Target, a Mut7-C RNAse domain-containing protein from Acidilobales: MQQSNKFIVDAMLGTLAKWLRMMGYDTLYSKSYNDAQILSIAARTGRIIITSDKGLHRRAEKLKLKAVLLPEVDVARNLARLASEGLIELRADPSISRCPICNGPLREVTDKNIIRGRVPPGALARYGKFYVCVKCGHVYWEGGHWNNIRKIVNDARMLVQSSKVISENDEKSP

Starting design, an 82-residue minibinder with two helices: NIMKKIIRKIIKFLKFQMKIVDKIMTFFFKIYLKLMKYYEEKGDEKMAKKVNDTLFPIVLFLRDINIKIEDKAYYYWKLLNQ

Predicted starting complex, target first:
């Protein structure tokens, strides 16, 4: 199942790591991980390495670890690339999301009194569904930290569709 | 010509060395993964850290040697195709 894929992302791709978490993927990321730590964690956990560093990618391949080289930092292109390779599904669903800050699971808030005073009063009045990270306690809602996930997912989907059209035209060429 | 024949022999020797280093690396890597699994399942964090800090650098060193040999073989391959 594609949503069961787990990732470890190098220090240069922190924004991508946050979006992968928001799309529901267990994604390890730390600015303090060095290359040896990334390789060791991937080897022990079976996580797919995502990196912009050709050297790390090559070293991972020599150990026969799963690794993807993303030399660009554009998030929509990177998500489209990962989706085209079958590594992720492009989804914007808060109910399956993970905390973009700490990678912890999110849980829907059933009693708004629990979060009163932890979110802006305007957000509490305006939105009906809230989610809390069980690890770090941050609170999320569609109008807050989630405002751009639908746009990024749609942009990535359009890039995937454009790639399919080009590929079909090349196959029909003589 | 004699020079191209020598270069081909050098490339062949380097590829043979890569196979040997890869086998040794794979052997240590399999041992590393077995020991890590064993100590992690026992909850022995101290021994798991010791295995990771001692054995994994050996695997990475052997992998780096293999990469250096491959780069050398590619250098000679470029000379052959010039």
């Amino acid at each position: 199942m594609q949503q069961s894929n787990k990732f470890i992302v190098d220090a240069m791709l922190g924004t991508l790591a946050k979006w992968l978490r928001m799309m529901g993927y267990d994604t390890l990321y730390s600015k303090s991980y060095n290359d040896a730590q990334i390789l060791s964690i991937a080897a022990r956990t079976g996580r797919i390495i995502i990196t912009s560093d050709k050297g790390l990618h090559r070293r991972a391949e020599k150990l026969k670890l799963k690794a993807v080289l993303l030399p660009e930092v554009d998030v929509a292109r990177n998500l489209a690339r990962l989706a085209s390779e079958g590594l992720i599904e492009l989804r914007a669903d808060p109910s399956i999301s993970r905390c973009p800050i700490c990678n912890g699971p999110l849980r829907e808030v059933t009693d708004k009194n629990i979060i009163r005073g932890r979110v802006p009063p305007g957000a509490l009045a305006r939105y009906g569904k809230f989610y809390v990270c069980v690890k770090c306690g941050h609170v999320y809602w569609e109008g807050g930290h989630w405002n751009n996930i639908r746009k990024i997912v749609n942009d990535a989907r359009m890039l995937v569709q454009s790639s399919k059209v080009i590929s079909e035209n090349d196959e029909k060429s003589p | 010509n004699i020079m191209k024949k020598i270069i081909r022999k050098i490339i062949k020797f380097l590829k043979f060395q890569m196979k040997i280093v890869d086998k040794i690396m794979t052997f240590f890597f399999k041992i590393y993964l077995k020991l890590m699994k064993y100590y992690e399942e026992k909850g022995d964090e101290k021994m798991a850290k010791k295995v990771n800090d001692t054995l994994f650098p050996i695997v990475l060193f052997l992998r780096d040697i293999n990469i250096k040999i491959e780069d050398k073989a590619y250098y000679y391959w470029k000379l052959l195709n010039q």

The site is a mostly helical surface of the target. Ala36, Leu39, Ala43 and Leu63 form a hydrophobic patch, with Ser40 among them and Lys64 and Leu65 in an adjoining loop. Arg44, Arg58, Arg59 and Lys62 add positive charge. Every structure and outcome here is computed, and no binding has been measured. Each round is compared with the reference, meaning the best design so far.

## Round 1: F29Y/R63D

The binder's Phe29, in helix 1, rests on target Ala43 and Leu63. Its Arg63, in helix 2, lies against target Arg59, Lys62 and Leu63, hydrogen bonding to the backbone of Arg59 despite their like charges. With F29Y/R63D, predicted affinity drops sharply.

The variant has no reliable pose. Tyrosine may push a hydroxyl into the hydrophobic patch, or aspartate may be costly to bury beside it, but the two effects can't be separated.

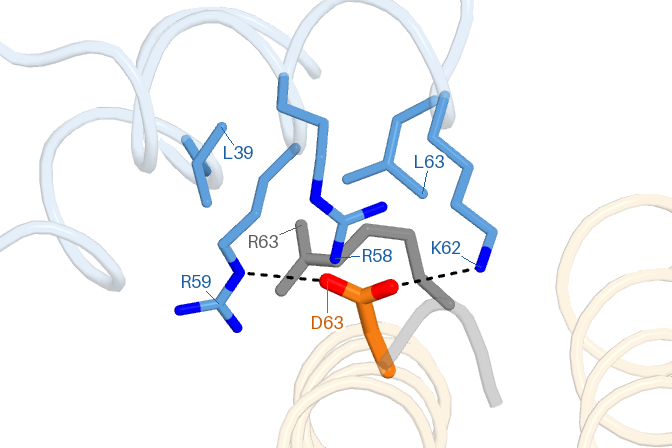
R63D near target Leu39, Arg58, Arg59, Lys62 and Leu63, with the old side chain gray, the new one orange and target residues blue. Dashes in these pictures mark polar contacts in a single prediction; some don't hold up in repeat predictions, and the text doesn't count them.

## Round 2: Q17L

Gln17, in binder helix 1, has no steady contact with the target. The Q17L variant is predicted to bind about as well as the reference.

Leucine makes no lasting contact either, so the extra hydrophobic surface presumably has nothing to cover. Gln17 stays.

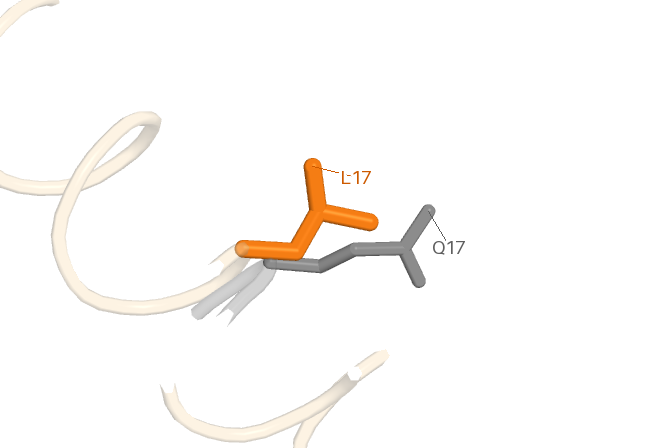
Q17L, with no target residue close enough to draw.

## Round 3: W77Y

Trp77 sits near the end of binder helix 2, off the interface. Carrying W77Y, the binder is expected to bind better than the reference.

Tyr77 also stays clear of the target, so the contacts don't explain the gain. W77Y is carried forward as the new reference.

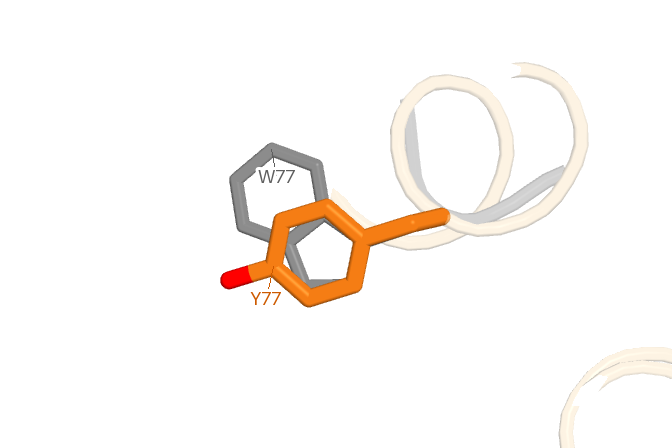
W77Y, with no target residue in range.

## Round 4: F29L/K72I

Let's talk about F29L/K72I. In the new reference, binder Phe29 touches target Ala43, Leu63 and also Leu65, while Lys72 in helix 2 has no regular partner on the target. The pair hurts predicted binding badly.

No convincing complex emerges. Losing a ring that spans three hydrophobic residues is a plausible cause, though Ile72 could contribute too.

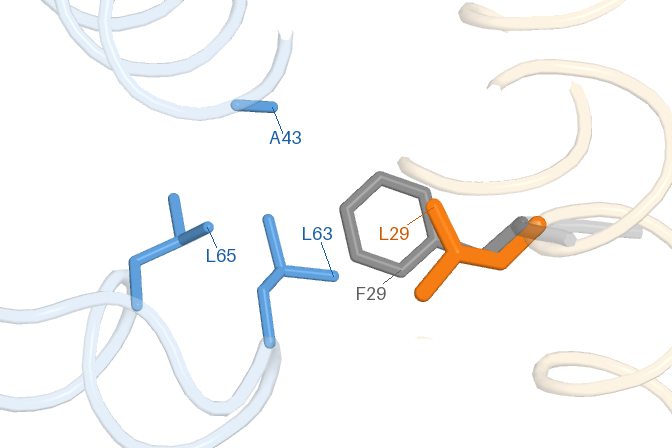
F29L laid onto the earlier design's pose, beside target Ala43, Leu63 and Leu65.

## Round 5: I67L/E70L

In binder helix 2, Ile67 nestles against target Arg58, Arg59 and Lys62, and Glu70 forms salt bridges with Arg58 and Lys62. Following I67L/E70L, the binder is modelled as binding far more weakly.

Its placement on the target becomes uncertain. Leu70 cannot form either salt bridge, and Leu67 branches differently from isoleucine, which may spoil the fit against the long basic side chains.

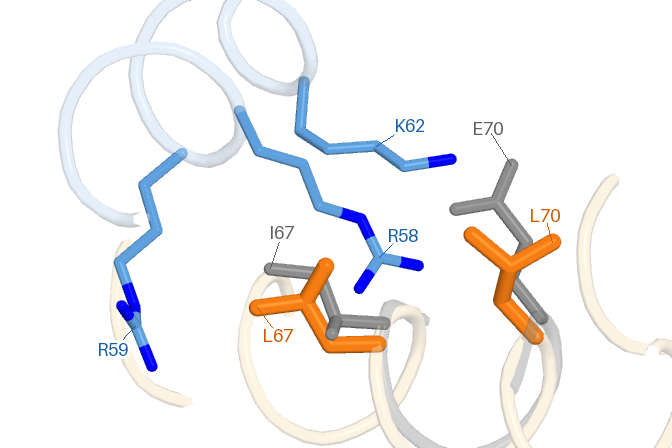
I67L/E70L superimposed on the earlier pose, with target Arg58, Arg59 and Lys62.

## Round 6: I67K/E70K

The same binder residues, hydrophobic Ile67 and acidic Glu70, now both become lysine. Predicted binding by I67K/E70K trails the reference by a wide margin.

Again there is no dependable pose. Repulsion is the likely reason, since two positive charges would face target Arg58, Arg59 and Lys62 where there had been packing and salt bridges.

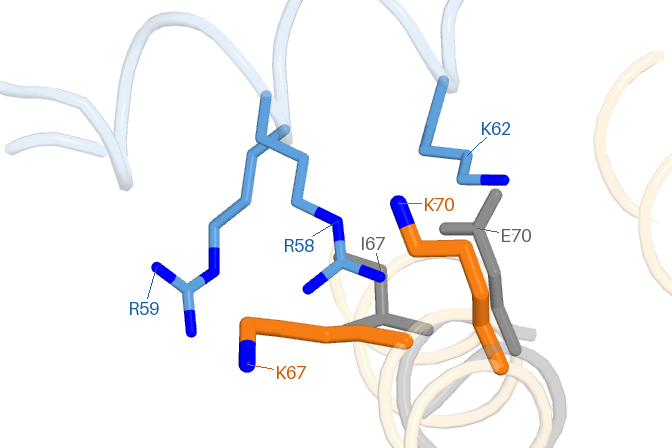
I67K/E70K placed on the earlier pose, next to target Arg58, Arg59 and Lys62.

## Round 7: E70T/D71Y

Binder Glu70 pairs with target Arg58 and Lys62, and its neighbor Asp71 also pairs with Arg58. With E70T/D71Y, affinity will probably fall steeply.

The binder finds no settled position, plausibly because Arg58 loses both acidic partners. All three variants that replace Glu70 fare very poorly, which suggests its charge matters, although each includes a second substitution.

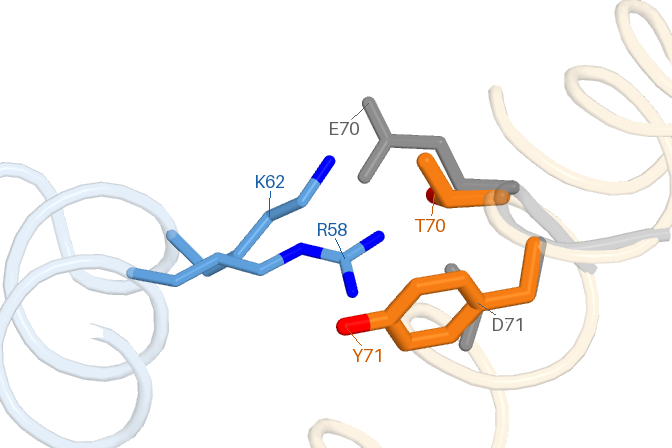
E70T/D71Y overlaid on the earlier pose, with target Arg58 and Lys62.

## Round 8: L33Y/F56I

Leu33 in binder helix 1 sits on target Ala43, and Phe56 in helix 2 covers target Leu39 and Ser40. Set against the reference, L33Y/F56I is predicted to be a much weaker binder.

The complex is too uncertain to read contacts from. Tyrosine may be too bulky over Ala43, isoleucine may cover too little of Leu39, or both.

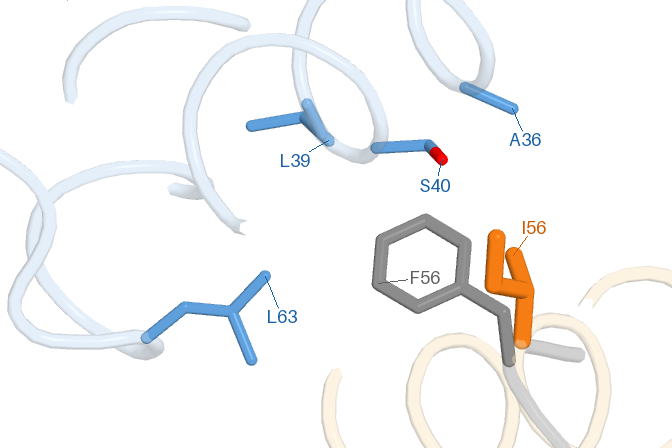
F56I set onto the earlier pose, near target Ala36, Leu39, Ser40 and Leu63.

## Round 9: F29L

This time binder Phe29, which spans target Ala43, Leu63 and Leu65, is changed alone. Carrying F29L, the binder is expected to bind worse than the reference.

Leu29 only grazes target Leu63, and the hydrogen bonds from binder Tyr32 and Asn52 to target Ser40 disappear. Hydrophobicity alone seems insufficient here, probably because leucine lacks the ring's reach. The loss is milder than in round 4, which suggests K72I added to the damage there.

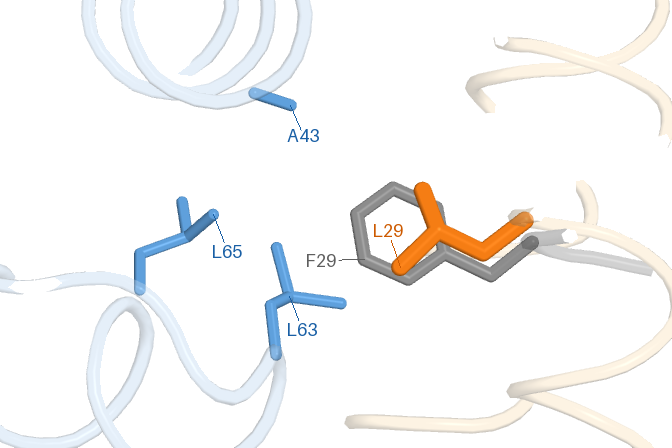
F29L with target Ala43, Leu63 and Leu65.

## Round 10: V59I

Next is V59I, in binder helix 2, where Val59 just brushes target Leu63. The substitution is predicted to hurt binding severely.

No trustworthy pose remains, and so light a contact hardly explains so large an effect. One guess is that the extra methyl group doesn't fit among its present neighbors. Val59 stays in the reference.

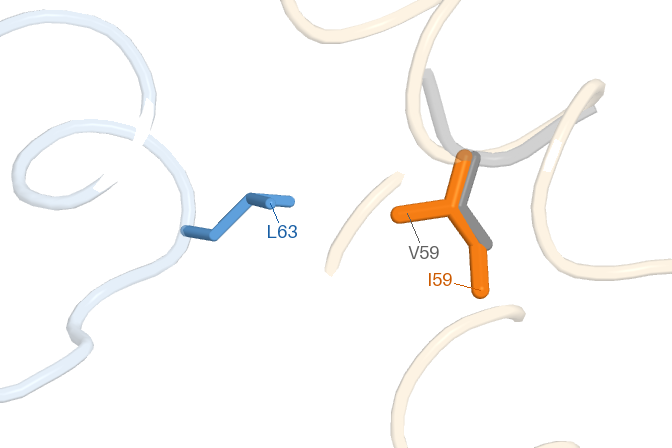
V59I beside target Leu63.

## Round 11: F28L

Phe28, next to Phe29 in binder helix 1, makes no consistent target contact. Following F28L, the modelled binding is weaker.

Leu28 doesn't engage the target either, so the contacts offer no explanation. The ring might support the binder's own packing, and it is kept.

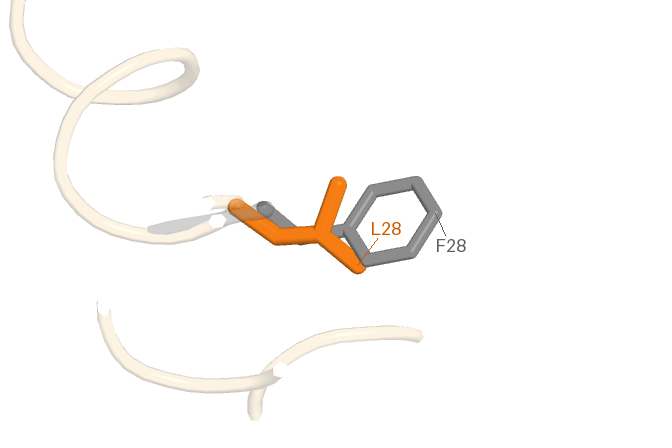
F28L, with no target residue near enough to show.

## Round 12: V59I/R63A

Binder Val59 lightly touches target Leu63. One turn along, binder Arg63 presses on target Arg59, Lys62 and Leu63, close to the positive charge of Arg59. Predicted binding by V59I/R63A far surpasses the reference, and both substitutions are carried forward.

Ile59 still only skims target Leu63, and Ala63 barely reaches Lys62. Binder Asn66 now packs against Lys62, while the Tyr32 and Asn52 hydrogen bonds to target Ser40 are lost, so those bonds appear dispensable.

Since V59I alone does so poorly, R63A evidently changes the picture. Alanine probably relieves charge repulsion and may make room for isoleucine. R63A is never tested alone, so whether Ile59 helps is unknown. The aspartate of round 1 also removes the positive charge, but it is harder to bury and comes with F29Y.

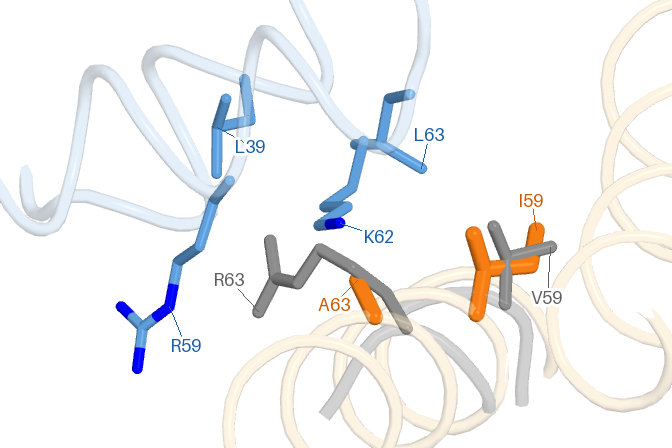
V59I/R63A with target Leu39, Arg59, Lys62 and Leu63.

## Round 13: I2N/K30R

Ile2 and Lys30, both in binder helix 1, have no stable contacts with the target. With I2N/K30R, affinity will probably stay about where it is.

Neither new residue reaches the interface, which likely explains the tolerance. The reference is unchanged.

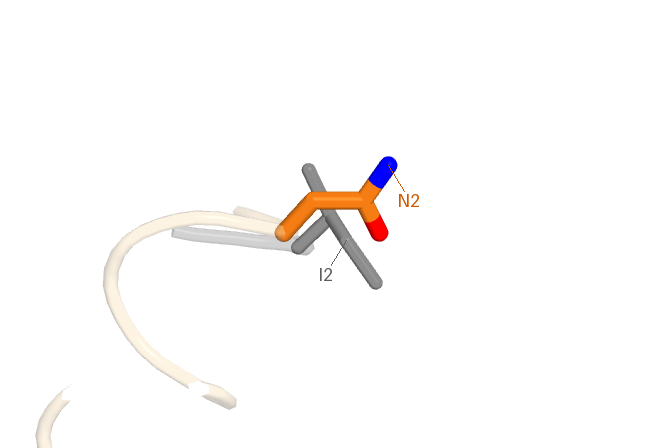
I2N, with no target residue close enough to appear.

## Round 14: Y74K

Tyr74 lies a turn beyond the acidic pair in binder helix 2, with no persistent target contact. Against the reference, Y74K is predicted to be a roughly equivalent binder.

Lys74 comes near target Arg58, but the like charges carry no evident cost, perhaps because a flexible lysine at the edge can stay solvated. Tyr74 is retained.

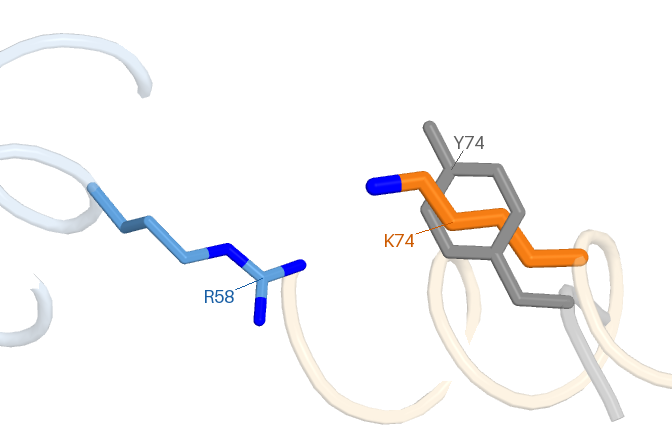
Y74K near target Arg58.

## Round 15: T26S

Thr26, in binder helix 1, makes glancing contact with target Lys64. Carrying T26S, the binder is expected to bind much like the reference.

Serine keeps the same light touch, so threonine's methyl group seems to add little. The substitution is not kept.

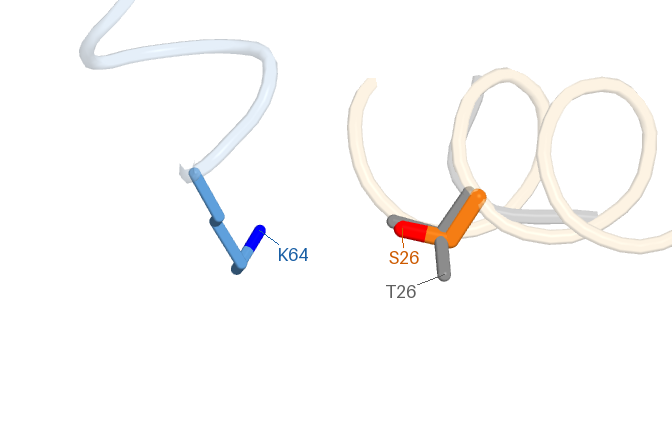
T26S next to target Lys64.

## The resulting design

The best design is V59I/R63A/W77Y, from round 12: NIMKKIIRKIIKFLKFQMKIVDKIMTFFFKIYLKLMKYYEEKGDEKMAKKVNDTLFPIILFLADINIKIEDKAYYYYKLLNQ

It has a confidently modelled interface and is predicted to bind far better than the starting design.

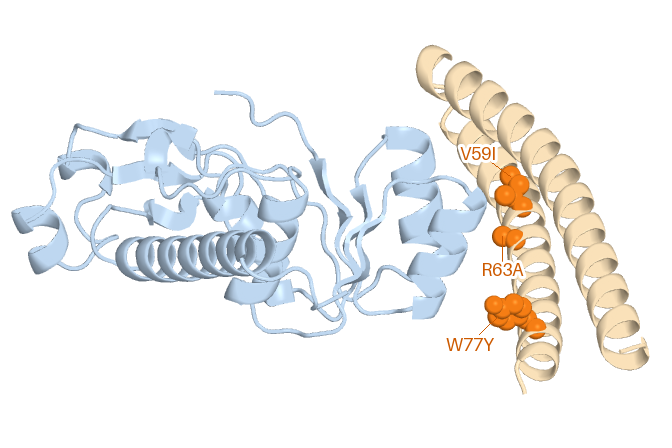
The whole final complex, with the target pale blue, the binder pale orange and side chains that differ from the start as orange spheres.

The predictions favor a close-fitting hydrophobic center. The binder's Phe29 covers target Ala43, Leu63 and Leu65, and leucine is a poorer substitute. Met25 on target Leu63, Leu33 on Ala43, Phe56 on Leu39 and Ser40, and Leu60 on Ala36 and Leu39 complete the patch, though none is tested individually.

Around that center, they favor acidic binder residues facing the target's basic ones: Glu70 with Arg58 and Lys62, Asp71 with Arg58, Asp64 with Arg59, Glu40 with Arg44, and Asp22 with Lys64. The binder also packs against those long side chains, using Ile67 and Asn66 at the basic cluster and Tyr32 and Met36 at Arg44. At binder position 63, small, neutral alanine is preferred, at least alongside Ile59.

The predictions argue against shrinking Phe29, stripping the acids from positions 70 and 71, pointing lysines into the basic cluster, and using Ile59 while Arg63 remains. Away from the interface, several substitutions are neutral, but Phe28 and Tyr77 are both favored for reasons the contacts don't reveal.